# Mutating a nanobody against a Solimonas DUF3135 protein

The target is a DUF3135 domain-containing protein from Solimonas.

Target sequence: MSWRLPIGGPGPEPVEFLADALAASPARRESLWQELRTADPGTDQKLRVALMQSVPDHSGYNRAVAQKRLRKLLSQHLSPGQRAAAQVRLSELDSASQCQVEVQSLRQRMAAVVEIERRLNGGR

Starting nanobody (VHH), numbered sequentially along the chain: EVQLVESGGGLVQAGESLRLSCAASGSTSSINFMGWYRQPPGKQREGVAAIISGGITFYAESVKGRFAISKANAKNTVYLQMNSLRPEDTAVYYCKVLNGGSSYWGQGTQVTVSS

Modelled complex:
Amino acid sequence: MSWRLPIGGPGPEPVEFLADALAASPARRESLWQELRTADPGTDQKLRVALMQSVPDHSGYNRAVAQKRLRKLLSQHLSPGQRAAAQVRLSELDSASQCQVEVQSLRQRMAAVVEIERRLNGGR
Amino acid sequence: EVQLVESGGGLVQAGESLRLSCAASGSTSSINFMGWYRQPPGKQREGVAAIISGGITFYAESVKGRFAISKANAKNTVYLQMNSLRPEDTAVYYCKVLNGGSSYWGQGTQVTVSS
Repeated sequence: MSWRLPIGGPGPEPVEFLADALAASPARRESLWQELRTADPGTDQKLRVALMQSVPDHSGYNRAVAQKRLRKLLSQHLSPGQRAAAQVRLSELDSASQCQVEVQSLRQRMAAVVEIERRLNGGR
Repeated sequence: EVQLVESGGGLVQAGESLRLSCAASGSTSSINFMGWYRQPPGKQREGVAAIISGGITFYAESVKGRFAISKANAKNTVYLQMNSLRPEDTAVYYCKVLNGGSSYWGQGTQVTVSS
């Protein structure tokens, strides 16, 4: 009897699942997401749900939720492969979030400079 | 089909370095994962390091800070730089590639680290 996971039985390591999801078309990402949602619950399914929620261009995408779920999973027992995938993906998501904060700060400073210039030039 | 050619294994002393290479050839346009696994004597095969789309790298905790994975995209080649080698790193090292949902394994290369 074959053992099955929602997306292919005793199959890819969590890192391999993430690699496939990131390379997938939007249509395939949506299909993977719907299959994961109907899968039997468990630590592996929760990890793949969180990883899939970190991947854009499907209806389950939510980076903040993915980050929160990955942090929760990392506070629990994970296999070495599960832990590696969760740790690295969370680190990448946190770095991307910090980059967005830095970009917004730069945009705010630029808007302030534009407003100062407008007041100096257009006080007419 | 993808063909994999591994090289760089050998016998070294603890504390020394080795660099493994795995060159992929054939129908390589859809490669989205390249990684290294190892099988220590009498143990199950375990993941060591991987690199995926966007240059994101993954490492087993036991090798973090000592091993570095990289790839040369123009050559479809993945490398594993193994520094500060320990006797427990002794294993057969295998390259694995995912290409369009199909997986391919190298033949394996022996790494032996003596004390």

Every structure and binding effect described here is computed rather than measured.

## F58D

Problem: Phe58, in the binder's CDR2, rests against the target's Val15, Ala85 and Val88. What happens when F58D replaces its ring with a short, acidic side chain?

Solution: Computed binding goes down sharply, and the mutant cannot be placed reliably on the target. The likely reason is that these nonpolar neighbors offer a charged group nothing in return for the water it must shed. The starting design remains the baseline.

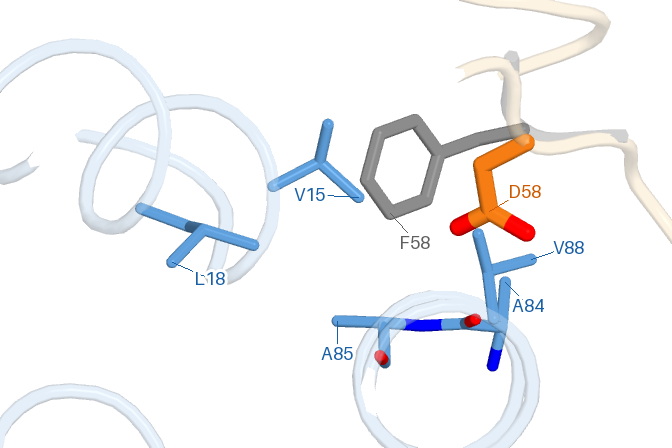
F58D laid onto the earlier pose near target Val15, Ala85 and Val88, with the old side chain gray, the new one orange and target residues blue. These views use one predicted model apiece and draw its polar contacts as dashes; some don't hold up in repeat predictions, and the text doesn't count them.

## I56F

Problem: Ile56, also in CDR2, leans against the target's Glu92. How does the larger, aromatic side chain of I56F fare there?

Solution: The mutation is predicted to weaken binding. The mutant's position is too uncertain to read contacts from, but a bulky nonpolar ring is plausibly a poor partner for glutamate. Ile56 stays in the baseline.

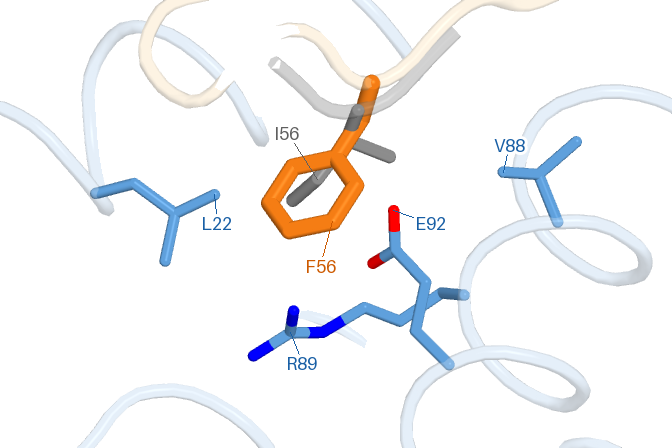
I56F beside target Leu22, Val88, Arg89 and Glu92.

## Y59F

Problem: The binder's Tyr59, in CDR2, only grazes the target's Ala84. Does removing its hydroxyl with Y59F matter?

Solution: Computed binding is essentially unchanged. Phe59 brushes the same alanine just as lightly, suggesting that the hydroxyl contributes little to the interface. The mutation is not kept.

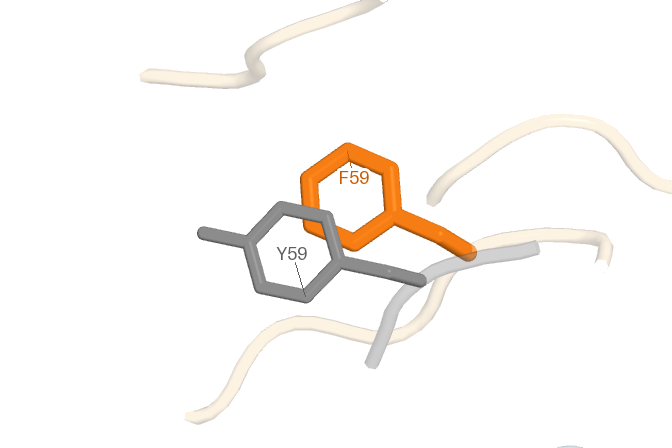
Y59F, with no target residue close enough to be drawn.

## F33Y

Problem: Phe33, in CDR1, lies against the target's Val15, Glu16 and Ala19. What does adding a hydroxyl through F33Y do?

Solution: Predicted binding stays about level. Tyr33 touches the same residues and gains no hydrogen bond to the target, so the shared ring probably does the work. The baseline keeps Phe33.

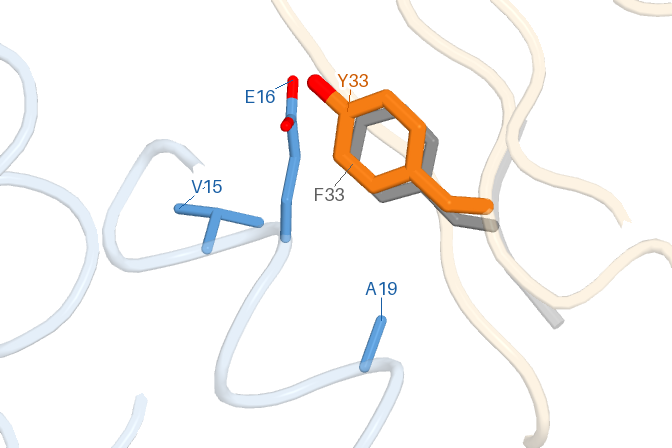
F33Y with target Val15, Glu16 and Ala19.

## L98K

Problem: Leu98, in CDR3, sits against the target's Glu16. What follows when L98K puts a flexible, positively charged side chain there?

Solution: The mutation is predicted to boost binding. Lys98 keeps the contact and forms salt bridges with target Glu16 and Asp20, which lie a turn apart on a helix. Lysine seems to suit this spot because its carbon chain can still pack while its charged tip reaches the acids. This mutant becomes the baseline.

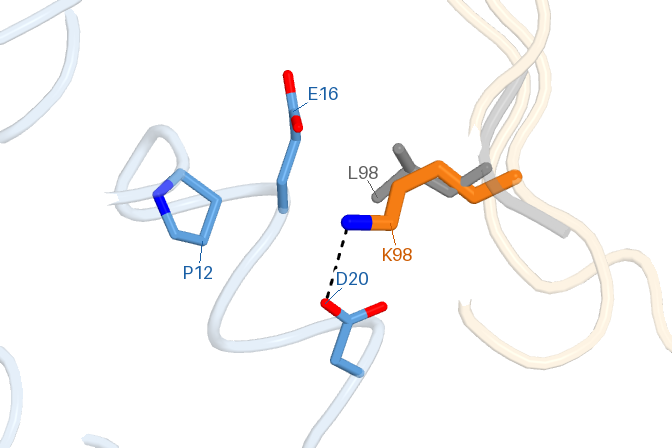
L98K near target Pro12, Glu16 and Asp20.

## F33L

Problem: In the new baseline, the binder's Phe33 touches target Glu16 and Ala19. F33L keeps the position hydrophobic but removes the ring. What is the effect?

Solution: Computed binding goes down. Leu33 meets the same residues and the binder's Ile52 gains contact with target Leu18, but the binder's Lys98 loses its salt bridge to Glu16. The flat ring may help hold the neighboring charges in register. Phe33 is retained.

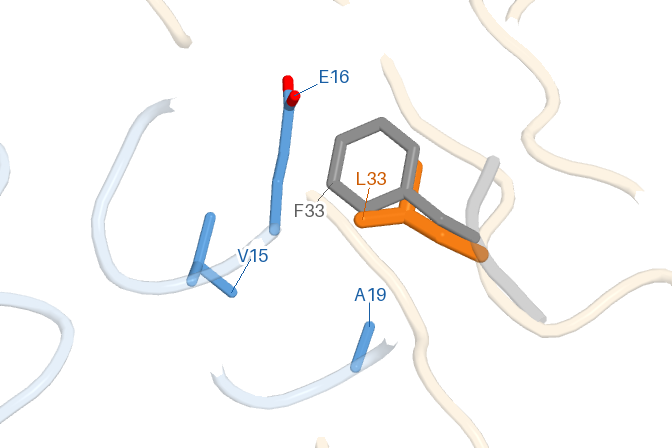
F33L beside target Val15, Glu16 and Ala19.

## N32R

Problem: Asn32, in CDR1, hydrogen bonds to the target's Asp20 and the backbone of its Ala19, and touches its Ala23. How does the long, positive side chain of N32R compare?

Solution: This change is predicted to diminish binding greatly, and no dependable bound arrangement emerges. Arginine may be too long and flexible for a site so close to the target helix, even with an acid nearby. The baseline is unchanged.

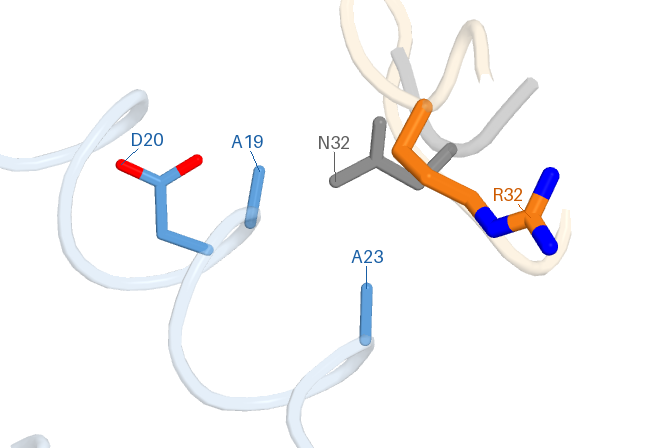
N32R with target Ala19, Asp20 and Ala23.

## F33W

Problem: The binder's Phe33 presents a single ring to target Glu16 and Ala19. What if F33W enlarges it to a fused double ring?

Solution: Predicted binding falls steeply. The mutant has no trustworthy placement, so the cause is uncertain, but tryptophan may overfill a space that accepts phenylalanine and tyrosine. Phe33 stays.

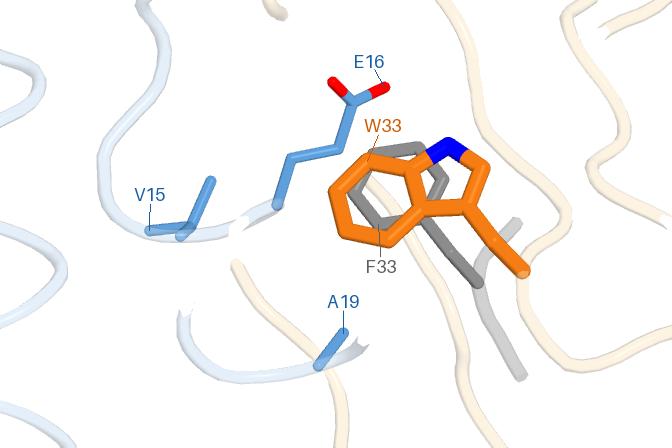
F33W near target Val15, Glu16 and Ala19.

## F58Y

Problem: The binder's Phe58 covers target Val15, Ala85 and Val88. What happens when F58Y preserves the ring and adds a hydroxyl?

Solution: The mutation is predicted to weaken binding. Tyr58 touches the same residues, so the contacts alone do not explain the loss. One possibility is the cost of burying a hydroxyl with no hydrogen-bond partner on the target. The baseline keeps Phe58.

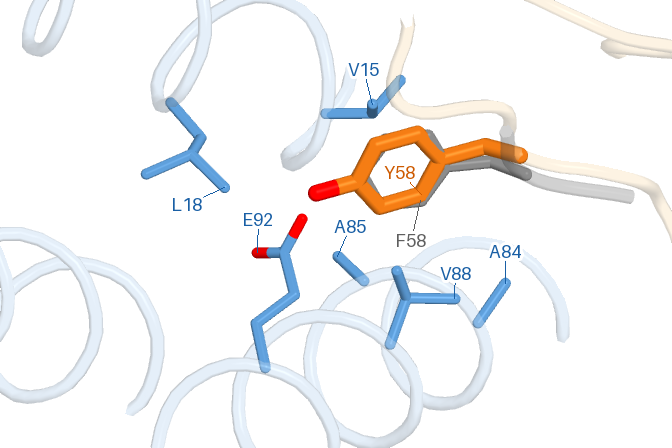
F58Y among target Val15, Leu18, Ala85 and Val88.

## I56S

Problem: The binder's Ile56 offers only hydrocarbon to target Glu92. What comes of trading it for a small, polar residue with I56S?

Solution: Computed binding goes up. Ser56 replaces the packing contact with a hydrogen bond to Glu92, and a hydroxyl is probably a more suitable neighbor for that carboxylate than either isoleucine or phenylalanine. I56S joins L98K in the baseline.

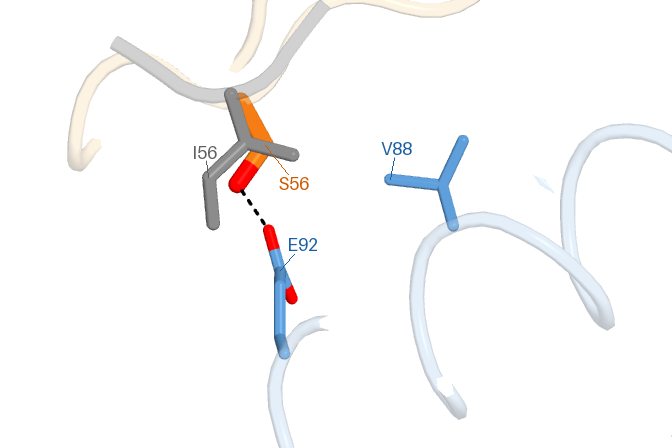
I56S beside target Val88 and Glu92.

## S56N

Problem: The binder's Ser56 now hydrogen bonds to target Glu92. How does S56N, with its larger amide group, compare?

Solution: It is predicted to diminish binding. Asn56 still bonds to Glu92 and also touches target Val88, but the binder shifts. Making room for the amide may cost more than the added contact returns. Ser56 remains.

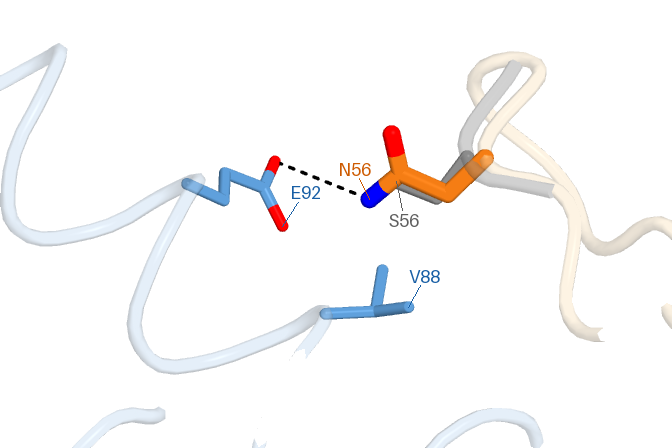
S56N with target Val88 and Glu92.

## S56R

Problem: The binder's Ser56 is a neutral hydrogen-bond partner for target Glu92. What does a positive charge, introduced by S56R, do?

Solution: Computed binding drops. Arg56 forms a salt bridge with Glu92 and reaches target Leu22, but it also comes close to the target's Arg89, and the binder moves. Repulsion between the arginines, together with the extra bulk, probably outweighs the new attraction. The mutation is discarded.

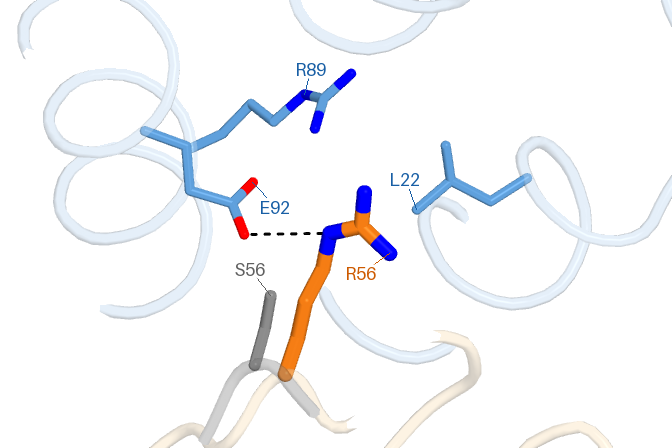
S56R near target Leu22, Arg89 and Glu92.

## N32Y

Problem: The binder's Asn32 still bonds to target Asp20 and the Ala19 backbone while touching Ala23. What happens with the polar aromatic side chain of N32Y?

Solution: Binding is predicted to hold about steady. With the binder somewhat repositioned, Tyr32 lies against target Ala19, Asp20 and Ala23 and hydrogen bonds to Asp20. The added packing may just offset the shift and the lost backbone bond. The baseline stays as it is.

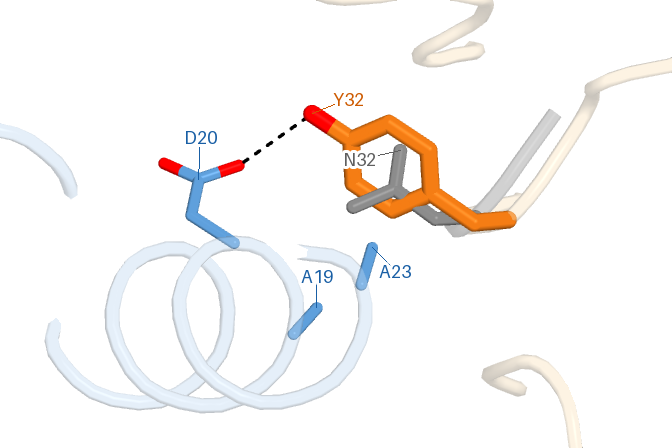
N32Y beside target Ala19, Asp20 and Ala23.

## F58Y alongside I56S

Problem: With Ser56 in place, the binder's Phe58 contacts target Leu18 as well as Val15, Ala85 and Val88. How does F58Y behave in this setting?

Solution: Here it is predicted to weaken binding severely. The binder shifts, and Tyr58 keeps Val15 and Ala85 but loses Leu18 and Val88. A more enclosed nonpolar site may leave less room for a hydroxyl, which would explain why the same mutation costs more than before. Phe58 is kept.

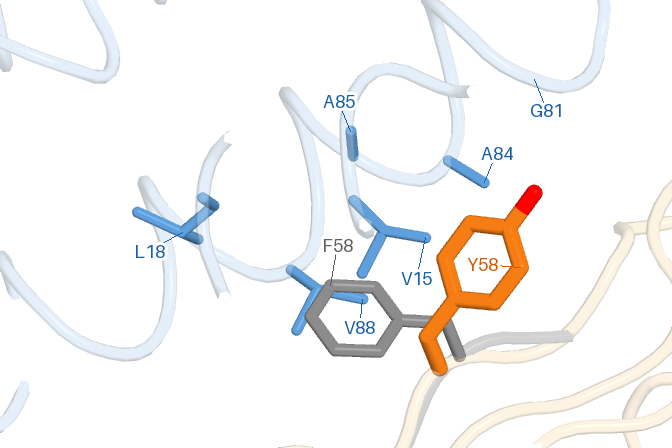
F58Y with target Val15, Leu18, Gly81, Ala84, Ala85 and Val88.

## F58H

Problem: The binder's Phe58 nestles among target Val15, Leu18, Ala85 and Val88. What does the smaller, more polar ring of F58H do there?

Solution: Computed binding goes down a long way. His58 retains only Val15 and Val88, although the binder's Ile52 picks up target Leu18. Histidine appears too small and polar to cover this patch as phenylalanine does. The mutation is not carried forward.

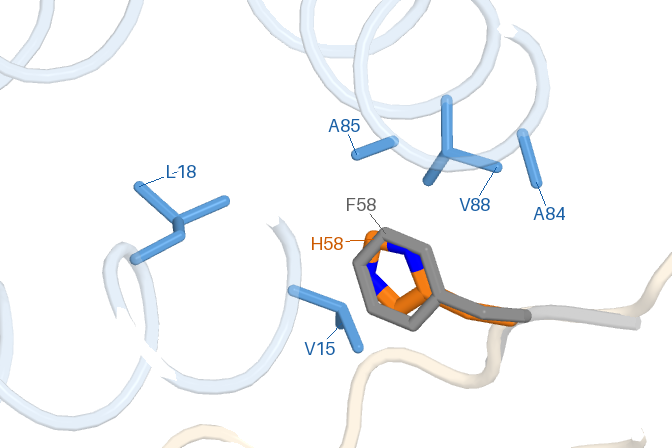
F58H among target Val15, Leu18, Ala85 and Val88.

## N32H

Problem: N32H places histidine in CDR1, where Asn32 bonds to target Asp20 and the Ala19 backbone and touches Ala23. How does the ring fare here?

Solution: The mutation is predicted to strengthen binding. His32 gives up the backbone bond but keeps a hydrogen bond to Asp20 and rests against both alanines. Its compact ring seems to combine packing and bonding without the shift seen with tyrosine. N32H enters the baseline with I56S and L98K.

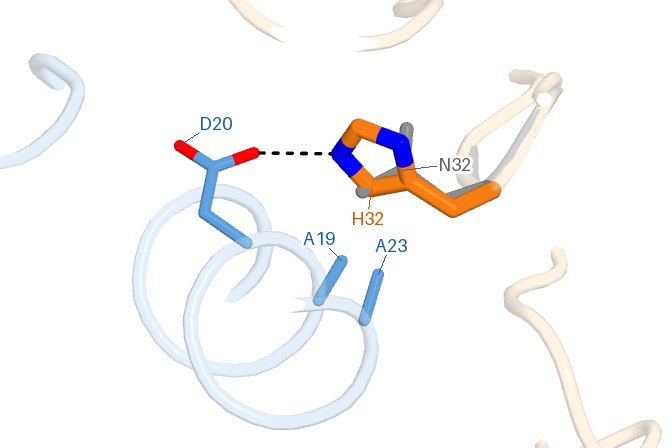
N32H near target Ala19, Asp20 and Ala23.

## S56G

Problem: The binder's Ser56 makes a hydrogen bond to target Glu92. What happens when S56G removes the side chain altogether?

Solution: Predicted binding declines. Gly56 hardly reaches Glu92, the binder shifts, and its Ile52 gains contact with target Leu18. Small size alone is apparently insufficient: the hydrogen bond is gone, and glycine may also loosen the loop. Ser56 stays.

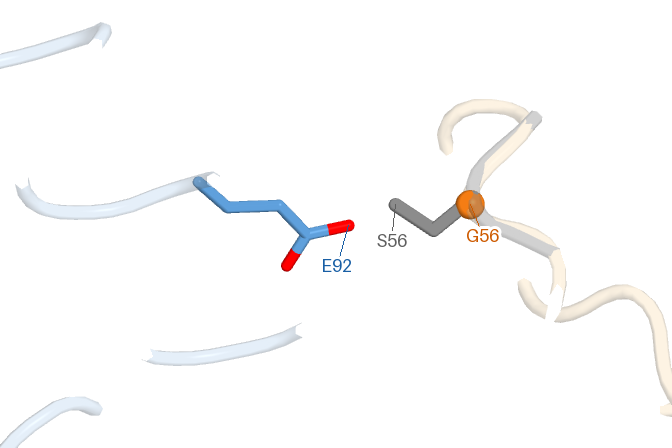
S56G beside target Glu92, with the old binder laid onto the new pose.

## N32H, I56S and L98K together

The best design overall carries N32H, I56S and L98K. Its predicted binding is far stronger than that of the starting nanobody, with moderate confidence in the modelled interface.

Final sequence: EVQLVESGGGLVQAGESLRLSCAASGSTSSIHFMGWYRQPPGKQREGVAAIISGGSTFYAESVKGRFAISKANAKNTVYLQMNSLRPEDTAVYYCKVKNGGSSYWGQGTQVTVSS

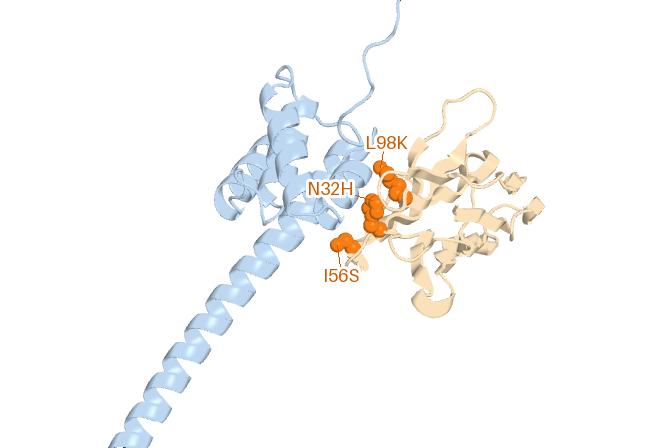
The final complex, with the target pale blue, the binder pale orange and the side chains changed by N32H, I56S and L98K as orange spheres.

## What this target wants from a binder

The predictions favor polar partners for the target's acids. In the binder, Lys96 and Lys98 form salt bridges with target Glu16, which also hydrogen bonds to framework Tyr37. Target Asp20 pairs with the binder's Lys98 and His32. A compact polar ring does best at binder position 32, where asparagine and tyrosine are workable. At position 56, serine's small hydrogen-bonding side chain is the preferred partner for target Glu92.

The nonpolar surfaces favor phenyl rings. The binder's Phe58 covers target Val15, Leu18, Ala85 and Val88, and every more polar replacement tried lowers computed binding. Binder position 33 accepts phenylalanine or tyrosine against target Glu16 and Ala19, with the binder's Ile52 also touching that alanine.

In the binder, the predictions argue against aspartate, tyrosine or histidine at 58, leucine or tryptophan at 33, and glycine or the larger residues tried at 56. They also disfavor arginine at both 32 and 56, despite the nearby acids. A positive charge seems to help only where its side chain fits and stays clear of like charges such as the target's Arg89.